What is the target? It is a flavodoxin-like domain-containing protein from a Deltaproteobacteria bacterium, and the chain shown may be one domain of it. Proteins with this fold often bind a flavin cofactor. The binder is a small helical protein of 86 residues.

How is any of this known? Both the structures and the effects on binding described here are computed by a structure prediction model; none is measured in a laboratory.

Target sequence: MKTLIVYYSKTGNTRKVAESFARGLGGEMDIVPLNLSPEGVLKSYESHFTFDAGPYDLICLGAWVMVMRVHPFLAAFIRECRNLEGKKVAVFLTGGATFSRNHAYEDLLHILQEKNVQLIGFSYTSTLLGLTLTKSKLQKVEEFGRQIRKAFEEGR

Starting binder sequence: GLAKKFKELMDILDDEDYPEKLRKLFEEIKEEAKNFSEKEAYMFVLMMDYAIHKADDERLRELIREEAREVLEIFKERGIEVDDDD

Predicted starting complex, target first:
Amino acid sequence: MKTLIVYYSKTGNTRKVAESFARGLGGEMDIVPLNLSPEGVLKSYESHFTFDAGPYDLICLGAWVMVMRVHPFLAAFIRECRNLEGKKVAVFLTGGATFSRNHAYEDLLHILQEKNVQLIGFSYTSTLLGLTLTKSKLQKVEEFGRQIRKAFEEGR
Amino acid sequence: GLAKKFKELMDILDDEDYPEKLRKLFEEIKEEAKNFSEKEAYMFVLMMDYAIHKADDERLRELIREEAREVLEIFKERGIEVDDDD
């Protein structure tokens, strides 16, 4: 199992979640943080530099939720990523408040629908402005990573 | 109300005098927070999260967090739960 983990984090919360997820998942992986350009536009998504999911068995995606919606940079990655169709996908989102979870999930499903991916797991972690990203929450994310590994192995 | 305070906050993010203007704004928000509904408290959290992510430097982000923490303590004292720990 070779895994691609792609995430967008501006304040570090999603990065910490991604690191915990990766620890739980284990195995061979490439971890790619998305970065903002100085103009606020994702330069890593230019078509001639787009990401390719082809070499990977599992694609794991993370971002923070911007006012009840999946962050646009992750949405753009999903639209532009080549060979994503048919891949097994896991998603870990962070948000400012727990009540955004269902809206973010619905938005995620809408973004993924045209890509025909196999969504094998979804996690949402509330950080309350970064103030409550506790060891307990990070441990739950690590367990989510172990659960995704099991789901991938069982679905083979 | 809260919508006007949020608009003021977004204007402050680009202001060179942001430390003093933020403090003054949050003194007003803390007074209003004594009477926020649960819905308004949730909206406050979303608005602060958005502002922190829109801020361009870490010092500004940390100042917003410090001021927002004081408002969150008001919610806690009032028994308003804005985050569910499992």
């Amino acid at each position: 199992m070779k895994t691609l983990i792609v995430y967008y984090s501006k304040t570090g919360n999603t990065r910490k979640v991604a690191e915990s997820f990766a620890r739980g998942l284990g195995g061979e992986m490439d971890i790619v943080p998305l970065n903002l350009s100085p103009e606020g536009v994702l330069k890593s998504y230019e078509s001639h530099f787009t990401f390719d999911a082809g070499p990977y068995d599992l694609i794991c995606l993370g971002a923070w939720v911007m006012v009840m919606r999946v962050h646009p940079f992750l949405a753009a990655f999903i639209r532009e990523c080549r060979n994503l169709e048919g891949k097994k996908v896991a998603v870990f989102l962070t948000g400012g408040a727990t009540f955004s979870r269902n809206h973010a999930y619905e938005d995620l499903l809408h973004i993924l629908q045209e890509k025909n991916v196999q969504l094998i797991g979804f996690s949402y972690t509330s950080t309350l402005l970064g103030l409550t990203l506790t060891k307990s929450k990070l441990q739950k994310v690590e367990e989510f990573g172990r659960q995704i590994r099991k789901a991938f192995e069982e679905g083979r | 109300g809260l919508a006007k305070k949020f608009k003021e906050l977004m204007d402050i993010l680009d202001d060179e005098d942001y430390p003093e203007k933020l403090r003054k704004l949050f003194e007003e928000i803390k007074e209003e927070a004594k009477n926020f509904s649960e819905k308004e408290a949730y909206m406050f959290v979303l608005m602060m999260d958005y502002a922190i992510h829109k801020a361009d430097d870490e010092r500004l982000r940390e100042l917003i967090r410090e001021e927002a923490r004081e408002v969150l303590e008001i919610f806690k004292e009032r028994g308003i739960e804005v985050d569910d720990d499992d």

What does the site look like? On the target, greasy side chains (W64, V65, M66, V67, M68, F99, L128, L129, L131) lie among exposed backbone and small residues such as G96 and A97. Positive charges sit around them: K10, R101, K137 and K140. The starting binder meets this surface with helix 3 (Y42 to H53), helix 4 (R61 to L72) and an acidic tail (D83 to D86).

How do the steps work? Each one makes its changes on the template, meaning the best design so far. Changes that improve the prediction are carried forward; all others are dropped.

## Step 1: Y42H + M48F + L72V

Tell me if Y42H + M48F + L72V compromises binding.

Prediction: No, binding is expected to stay intact, about level with the template, which stays as it was. In helix 3, binder Y42 packs against target F99, and H42 does the same. M48 sits on L129, while F48 only grazes it. In helix 4, L72 packs on L128, and the smaller V72 makes just light contact with L128, L129 and L131. Binder D49 picks up hydrogen bonds to W64 and to the backbone of G96, which may offset the looser packing.

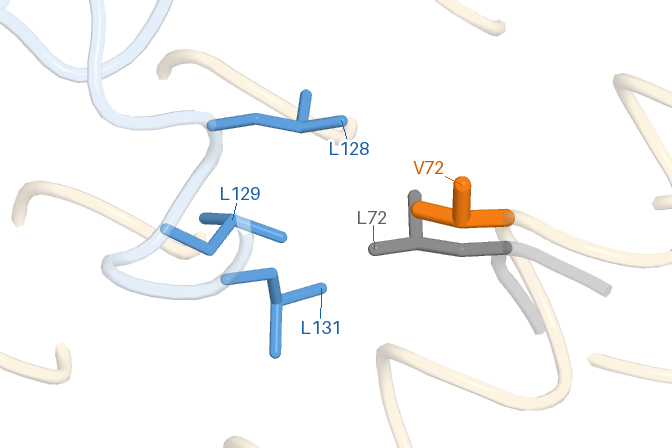
Close-up of L72V, with the old side chain in gray, the new one in orange and target residues L128, L129 and L131 in blue. Throughout, dashed lines are the polar contacts of just the one model drawn; the discussion ignores those that don't recur across predictions.

## Step 2: Y50S + D56L + R65K

Compare the Y50S + D56L + R65K variant with the template: which binds the target more tightly?

Prediction: The template does; the variant is predicted to be worse and is dropped. In the template, Y50 in helix 3 packs on target M66, D56 in the loop between helices grazes K10, and R65 in helix 4 hydrogen-bonds to the backbone of L129. The model finds no reliable placement for the variant, so its new contacts can't be read. Serine is much smaller than tyrosine, so lost packing on M66 is one possible reason, but the three changes can't be separated.

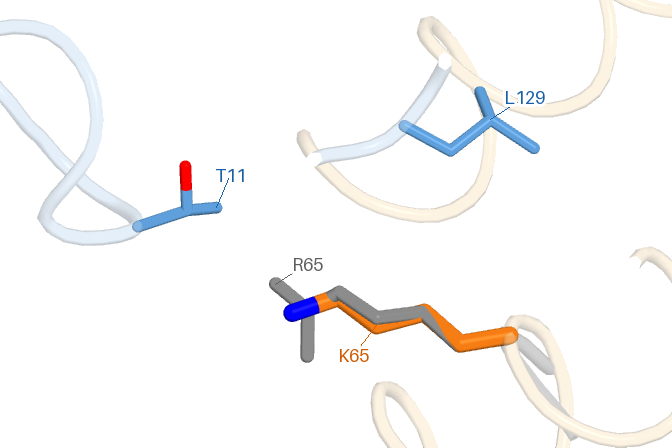
Close-up of R65K, with target residues T11 and L129.

## Step 3: D49S

If you tried D49S in the binder, what outcome for binding would you anticipate?

Prediction: A decline, so the template is kept. D49 is in helix 3, where it packs against target G96. With S49, the model no longer gives a trustworthy arrangement of the complex. This change is made alone, so the predicted loss belongs to it. Serine is shorter and uncharged, and losing the acid is a plausible cause.

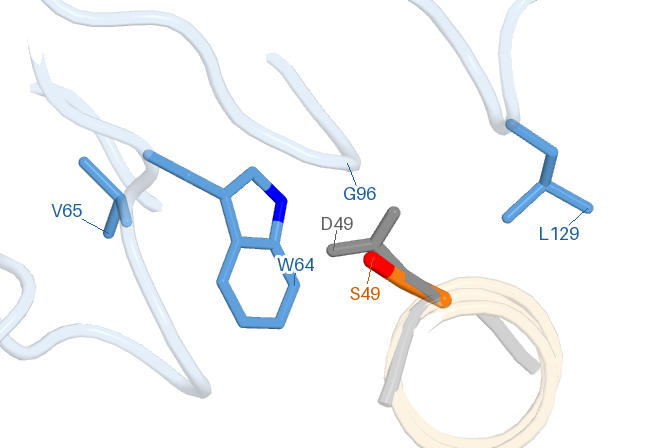
Close-up of D49S, with target residues W64, V65, G96 and L129.

## Step 4: V45L + D56N + R61M

Tell me whether V45L + D56N + R61M leaves the binder binding the target better or worse than the template.

Prediction: Worse, by the model's estimate, and the template stands. V45 in helix 3 lightly touches G96, A97, L128 and L129; L45 packs more firmly, on F99 and L129. N56 grazes K10 just as D56 does. At the start of helix 4, R61 sits near K10, another positive charge, and M61 removes that clash but only brushes T11. Meanwhile binder D49 loses its packing on G96, and H53 loses T11. Those losses may outweigh the gain at position 45, though no single change can be blamed.

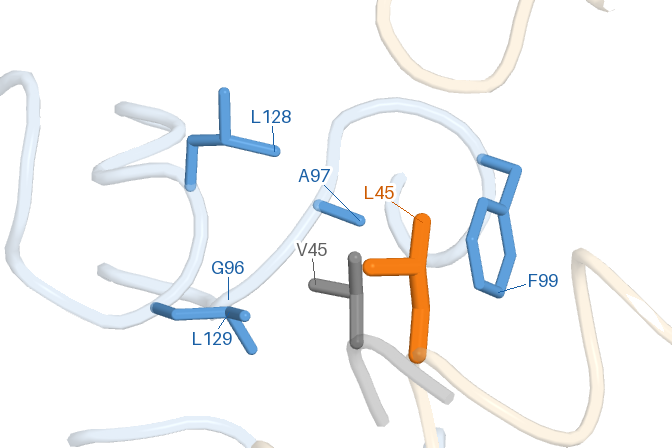
Close-up of V45L, with target residues G96, A97, F99, L128 and L129.

## Step 5: H53D

If H53D were made, would you call the result a stronger or weaker binder?

Prediction: Weaker, and by a large margin, so it is not kept. H53 lies at the end of helix 3. Its backbone hydrogen-bonds to target K10, and its side chain packs on T11 and W64. For D53 the model offers no dependable pose. Aspartate has no aromatic ring to lay against W64, which may explain the predicted drop.

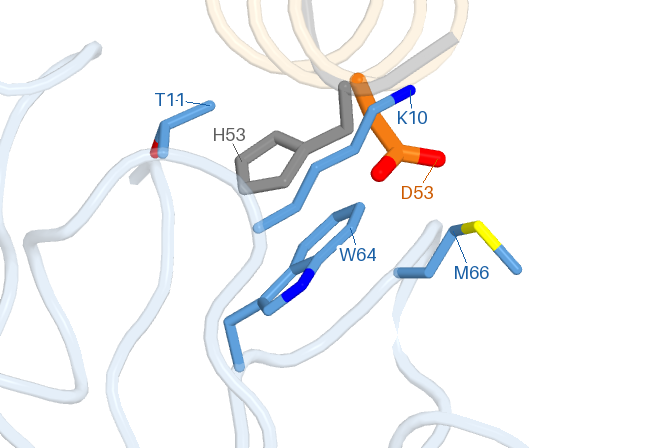
Close-up of H53D, with target residues K10, T11, W64 and M66.

## Step 6: V45I + D49W + H53N

Is V45I + D49W + H53N tolerated without loss of affinity?

Prediction: No, affinity is expected to be lost, and the template remains. All three positions are in helix 3: V45 makes light contact around G96 and L129, D49 packs on G96, and H53 packs on T11 and W64. The new complex isn't placed with any confidence, so what the new side chains do is unknown. W49 swaps a small acid for a bulky, uncharged ring, and N53 gives up an aromatic one. Either could contribute, but the trio doesn't show which.

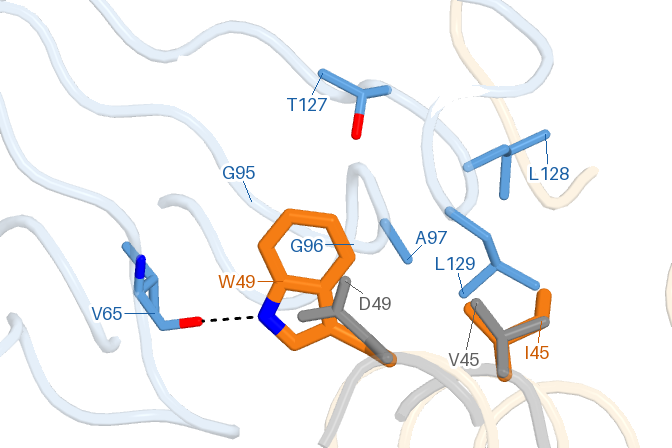
Close-up of D49W and V45I, with target residues V65, G95, G96, A97, T127, L128 and L129.

## Step 7: Y42H + D49E + R61I

Tell me if Y42H + D49E + R61I compromises binding.

Prediction: It doesn't; binding is predicted to strengthen, and all three changes pass into the template. H42 still packs on F99. E49 now hydrogen-bonds to the backbone of V67 and G96 and packs on G96 and L129. I61 packs on T11, where R61 had sat near the like-charged K10. Nearby, I52 gains contacts with K10 and W64, and H53 trades T11 for M66. There are costs in the tail, where D83 loses a hydrogen bond to T98 and D85 its salt bridge with K137. The longer acid at 49 probably helps by reaching more of the target's backbone, but the credit is shared among three changes.

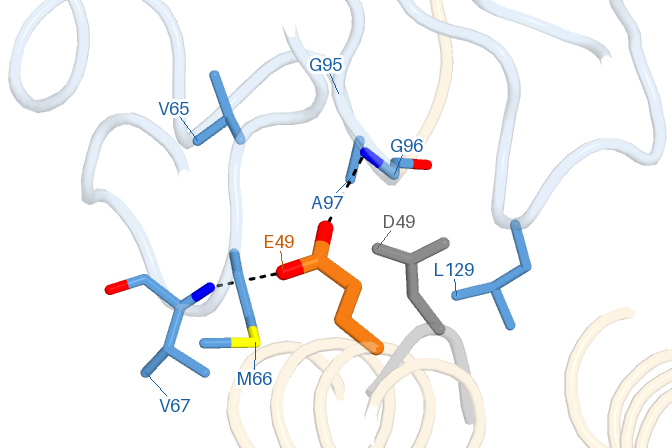
Close-up of D49E, with target residues V65, M66, V67, G95, G96, A97 and L129.

## Step 8: M48F + R65F + D84E

Compare the M48F + R65F + D84E variant with the template: which binds the target more tightly?

Prediction: The template does, and the modelled gap is large; the variant is set aside. M48 packs on L129. R65 hydrogen-bonds to T11 and to the backbone of L129, and D84 in the tail hydrogen-bonds to T98. None of the replacements gets a reliable position. F65 can't make the side-chain hydrogen bonds that R65 makes, a likely part of the loss, although the trio leaves this unproven.

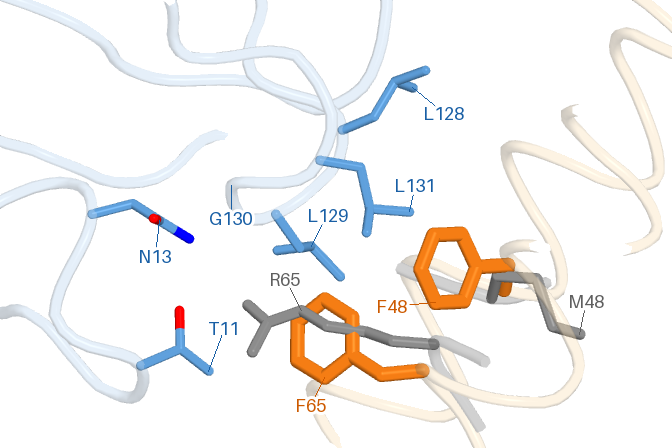
Close-up of R65F and M48F, with target residues T11, N13, L128, L129, G130 and L131.

## Step 9: D83V

If you tried D83V in the binder, what outcome for binding would you anticipate?

Prediction: A decline, so D83 stays in the template. This tail residue hydrogen-bonds to target S126 and T132, forms a salt bridge with K137, and packs on L128 and T132. V83 packs on A97 and L128 instead, and its neighbor V82 loses L128. The new greasy contact probably doesn't repay the lost charge pairing and hydrogen bonds.

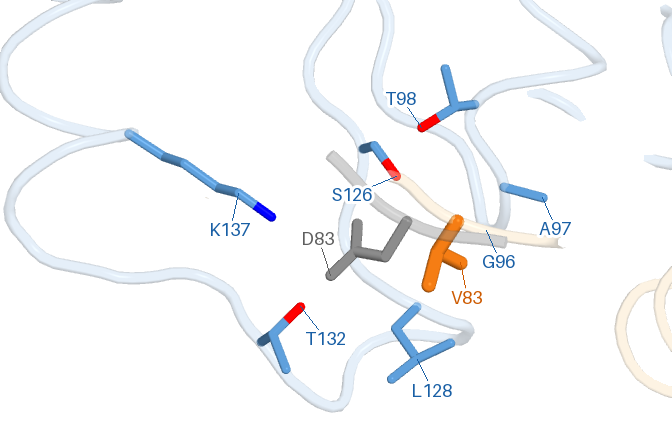
Close-up of D83V, with target residues G96, A97, T98, S126, L128, T132 and K137.

## Step 10: E49F + D56A + D83Y

Tell me whether E49F + D56A + D83Y leaves the binder binding the target better or worse than the template.

Prediction: Much worse, according to the model, and the template is unchanged. E49 hydrogen-bonds to the backbone of V67 and G96, and D83 bonds to S126 and T132 and pairs with K137. D56 has no steady contact to lose. The model can't settle where the new residues go. Two acids that hold polar contacts become aromatic residues, which may explain the drop, but their shares can't be told apart.

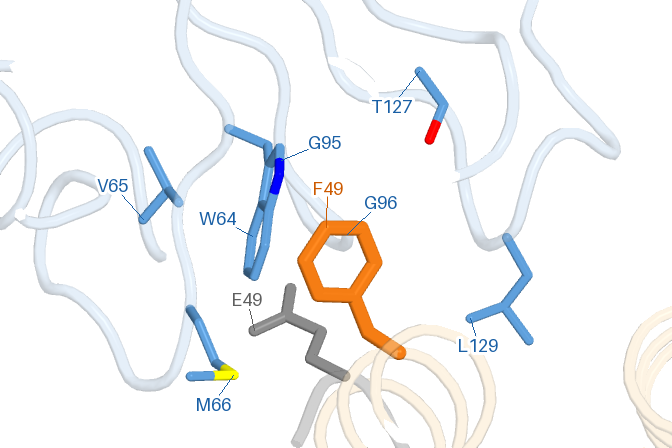
Close-up of E49F, with target residues W64, V65, M66, G95, G96, T127 and L129.

## Step 11: V82L

If V82L were made, would you call the result a stronger or weaker binder?

Prediction: Stronger, by a large computed margin, and L82 joins the template. Residue 82 sits in the tail just before the acids. V82 pairs backbone to backbone with T98 and packs on L128. L82 keeps that pairing, adds another hydrogen bond from its backbone to T98, and packs on F99 instead. Some contacts by E49 and I52 disappear, yet the prediction still rises. The larger greasy side chain probably suits F99 better.

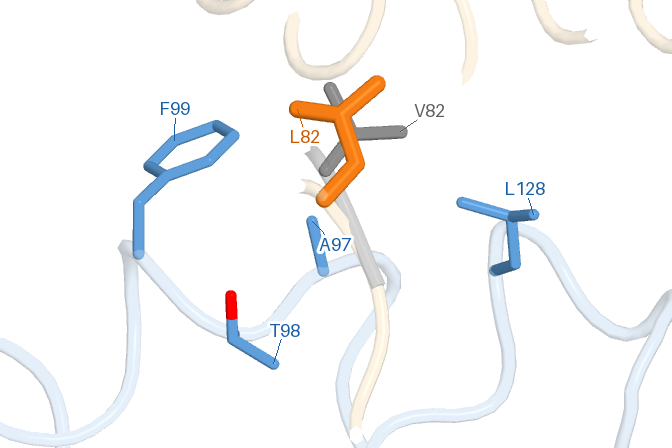
Close-up of V82L, with target residues A97, T98, F99 and L128.

## Step 12: H42E

Is H42E tolerated without loss of affinity?

Prediction: Yes, with affinity expected to be about unchanged; the template keeps H42. At this helix 3 position, both H42 and E42 pack on F99. In the tail, D84 exchanges packing on T98 for hydrogen bonds to it. With the main contact preserved, a level result is reasonable.

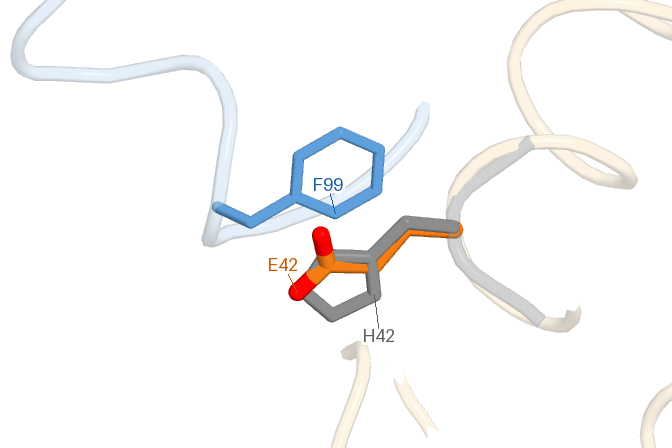
Close-up of H42E, with target residue F99.

## Step 13: R69I

Tell me if R69I compromises binding.

Prediction: No, binding is predicted to stay intact, about equal to the template, which is retained. R69 in helix 4 packs on L131; I69 packs on both L129 and L131. Elsewhere the model reshuffles: V45, E49 and I52 each gain a contact, while M48, H53 and I61 each lose one. These shifts may roughly cancel.

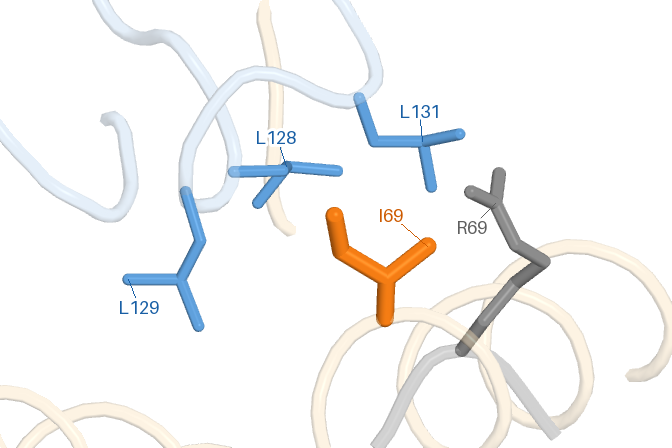
Close-up of R69I, with target residues L128, L129 and L131.

## Step 14: L82E

Compare the L82E variant with the template: which binds the target more tightly?

Prediction: The template does, with a large modelled advantage, so L82 stays. L82 packs on F99 and hydrogen-bonds to T98 through its backbone. E82 keeps only faint contact with A97, T98, F99 and L128. D84 gains a backbone hydrogen bond to T98, which doesn't make up the difference. A charged side chain is a poor match for greasy F99, the likely reason.

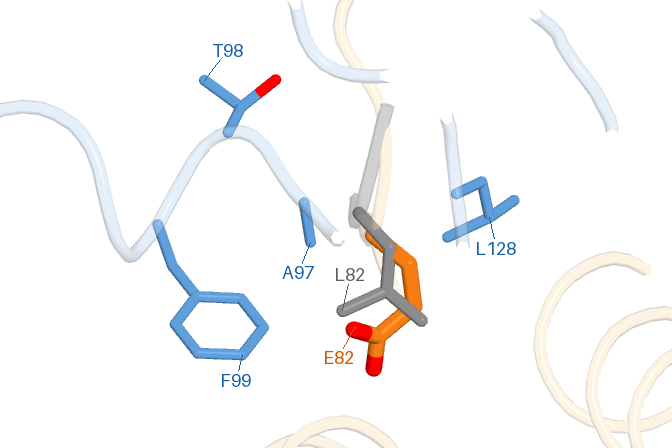
Close-up of L82E, with target residues A97, T98, F99 and L128.

## Step 15: E49Q

If you tried E49Q in the binder, what outcome for binding would you anticipate?

Prediction: A steep decline, so E49 is kept. E49 hydrogen-bonds to the backbone of V67 and G96. Q49, nearly the same size, bonds to the backbone of V65 instead and packs on G96. L46 loses V67 and L72 loses L128, while V45, I52 and D84 each gain a contact. The contacts alone don't explain so large a drop; the missing negative charge may matter.

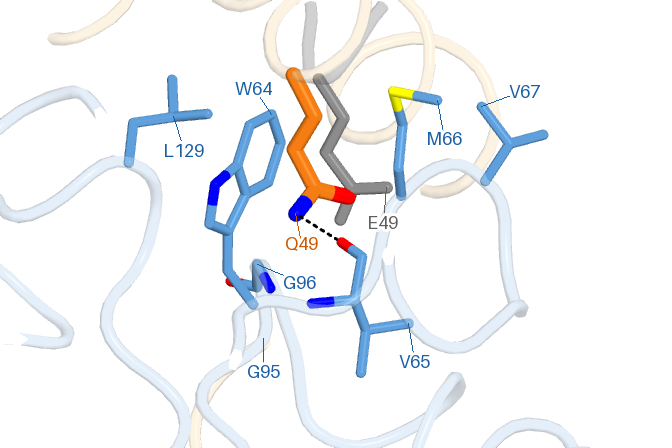
Close-up of E49Q, with target residues W64, V65, M66, V67, G95, G96 and L129.

## Step 16: E49Y + R69Y + L72W

Tell me whether E49Y + R69Y + L72W leaves the binder binding the target better or worse than the template.

Prediction: Far worse, as modelled, and none of it is carried forward. E49 supplies hydrogen bonds to the backbone of V67 and G96, R69 packs on L131, and L72 packs on L128. No credible placement emerges for the three aromatic replacements. Losing the acid at 49 is a plausible contributor, but added bulk in helix 4 could matter too.

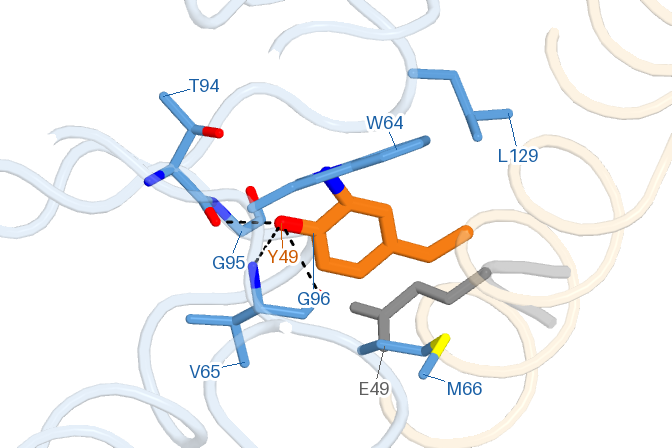
Close-up of E49Y, with target residues W64, V65, M66, T94, G95, G96 and L129.

## Step 17: H53Y

If H53Y were made, would you call the result a stronger or weaker binder?

Prediction: Neither; it is expected to be comparable to the template, which keeps H53. Y53 retains the backbone hydrogen bond to K10 and the packing on W64 and M66. It loses the hydrogen bond H53 makes to H71, while E49 gains packing on G96 and Y50 on M66. Keeping an aromatic ring here probably preserves what matters.

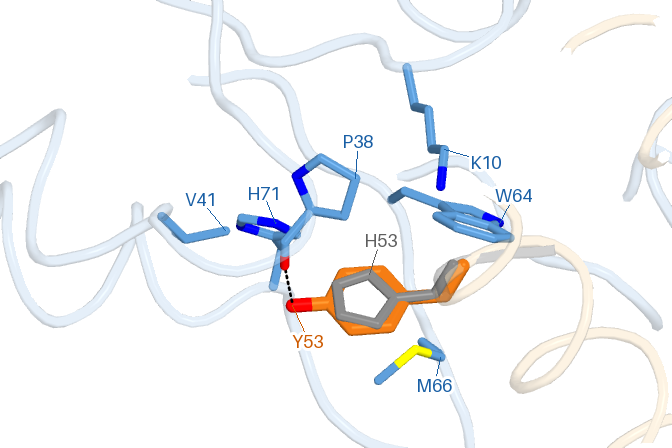
Close-up of H53Y, with target residues K10, P38, V41, W64, M66 and H71.

## The best design

Which design comes out on top? It is the template set at step 11: the starting binder with Y42H, D49E, R61I and V82L. It is predicted to bind far better than the start, and its modelled interface is confident.

Final binder sequence: GLAKKFKELMDILDDEDYPEKLRKLFEEIKEEAKNFSEKEAHMFVLMMEYAIHKADDERLIELIREEAREVLEIFKERGIELDDDD

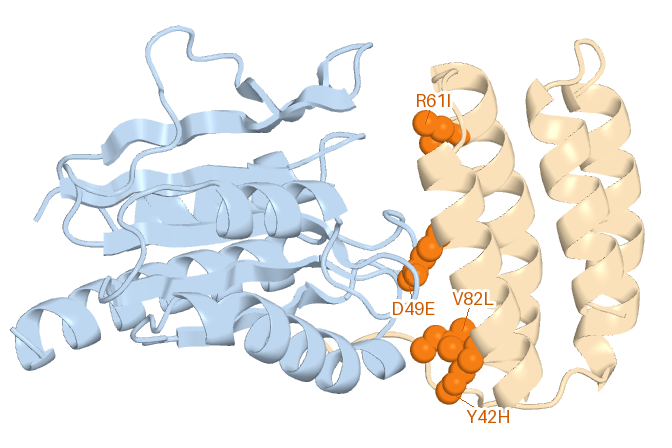
The whole final complex, with the target in pale blue, the binder in pale orange, and the side chains that differ from the start as orange spheres.

## What this target wants from a binder

Which positions carry the interface? The predictions point most clearly to 82, 49, 83 and 53, where changes were tested alone. Position 82 favors leucine against F99: valine is weaker, and glutamate much weaker. Position 49 favors an acid. Serine in place of aspartate and glutamine in place of glutamate both lose, and tryptophan, phenylalanine and tyrosine appear only in losing combinations. Glutamate looks better than aspartate, though it arrives with two other changes.

Position 83 favors aspartate, which can pair with K137 and hydrogen-bond to S126 and T132. Position 53 favors an aromatic ring beside W64 and M66: histidine and tyrosine look equal, while aspartate fails badly.

What is less certain? Arginine at 65 looks useful for its hydrogen bonds to T11 and L129, but lysine and phenylalanine are tried there only alongside other changes. Isoleucine at 61 belongs to a winning trio and methionine to a losing one, so its own value is unsettled.

Where is there freedom? Position 42 accepts histidine or glutamate at similar predicted strength, and position 69 accepts arginine or isoleucine.

What should be avoided? The predictions disfavor a charge against F99 at 82, and the loss of the acids at 49 and 83. Extra greasy contact doesn't appear to compensate for those polar partners.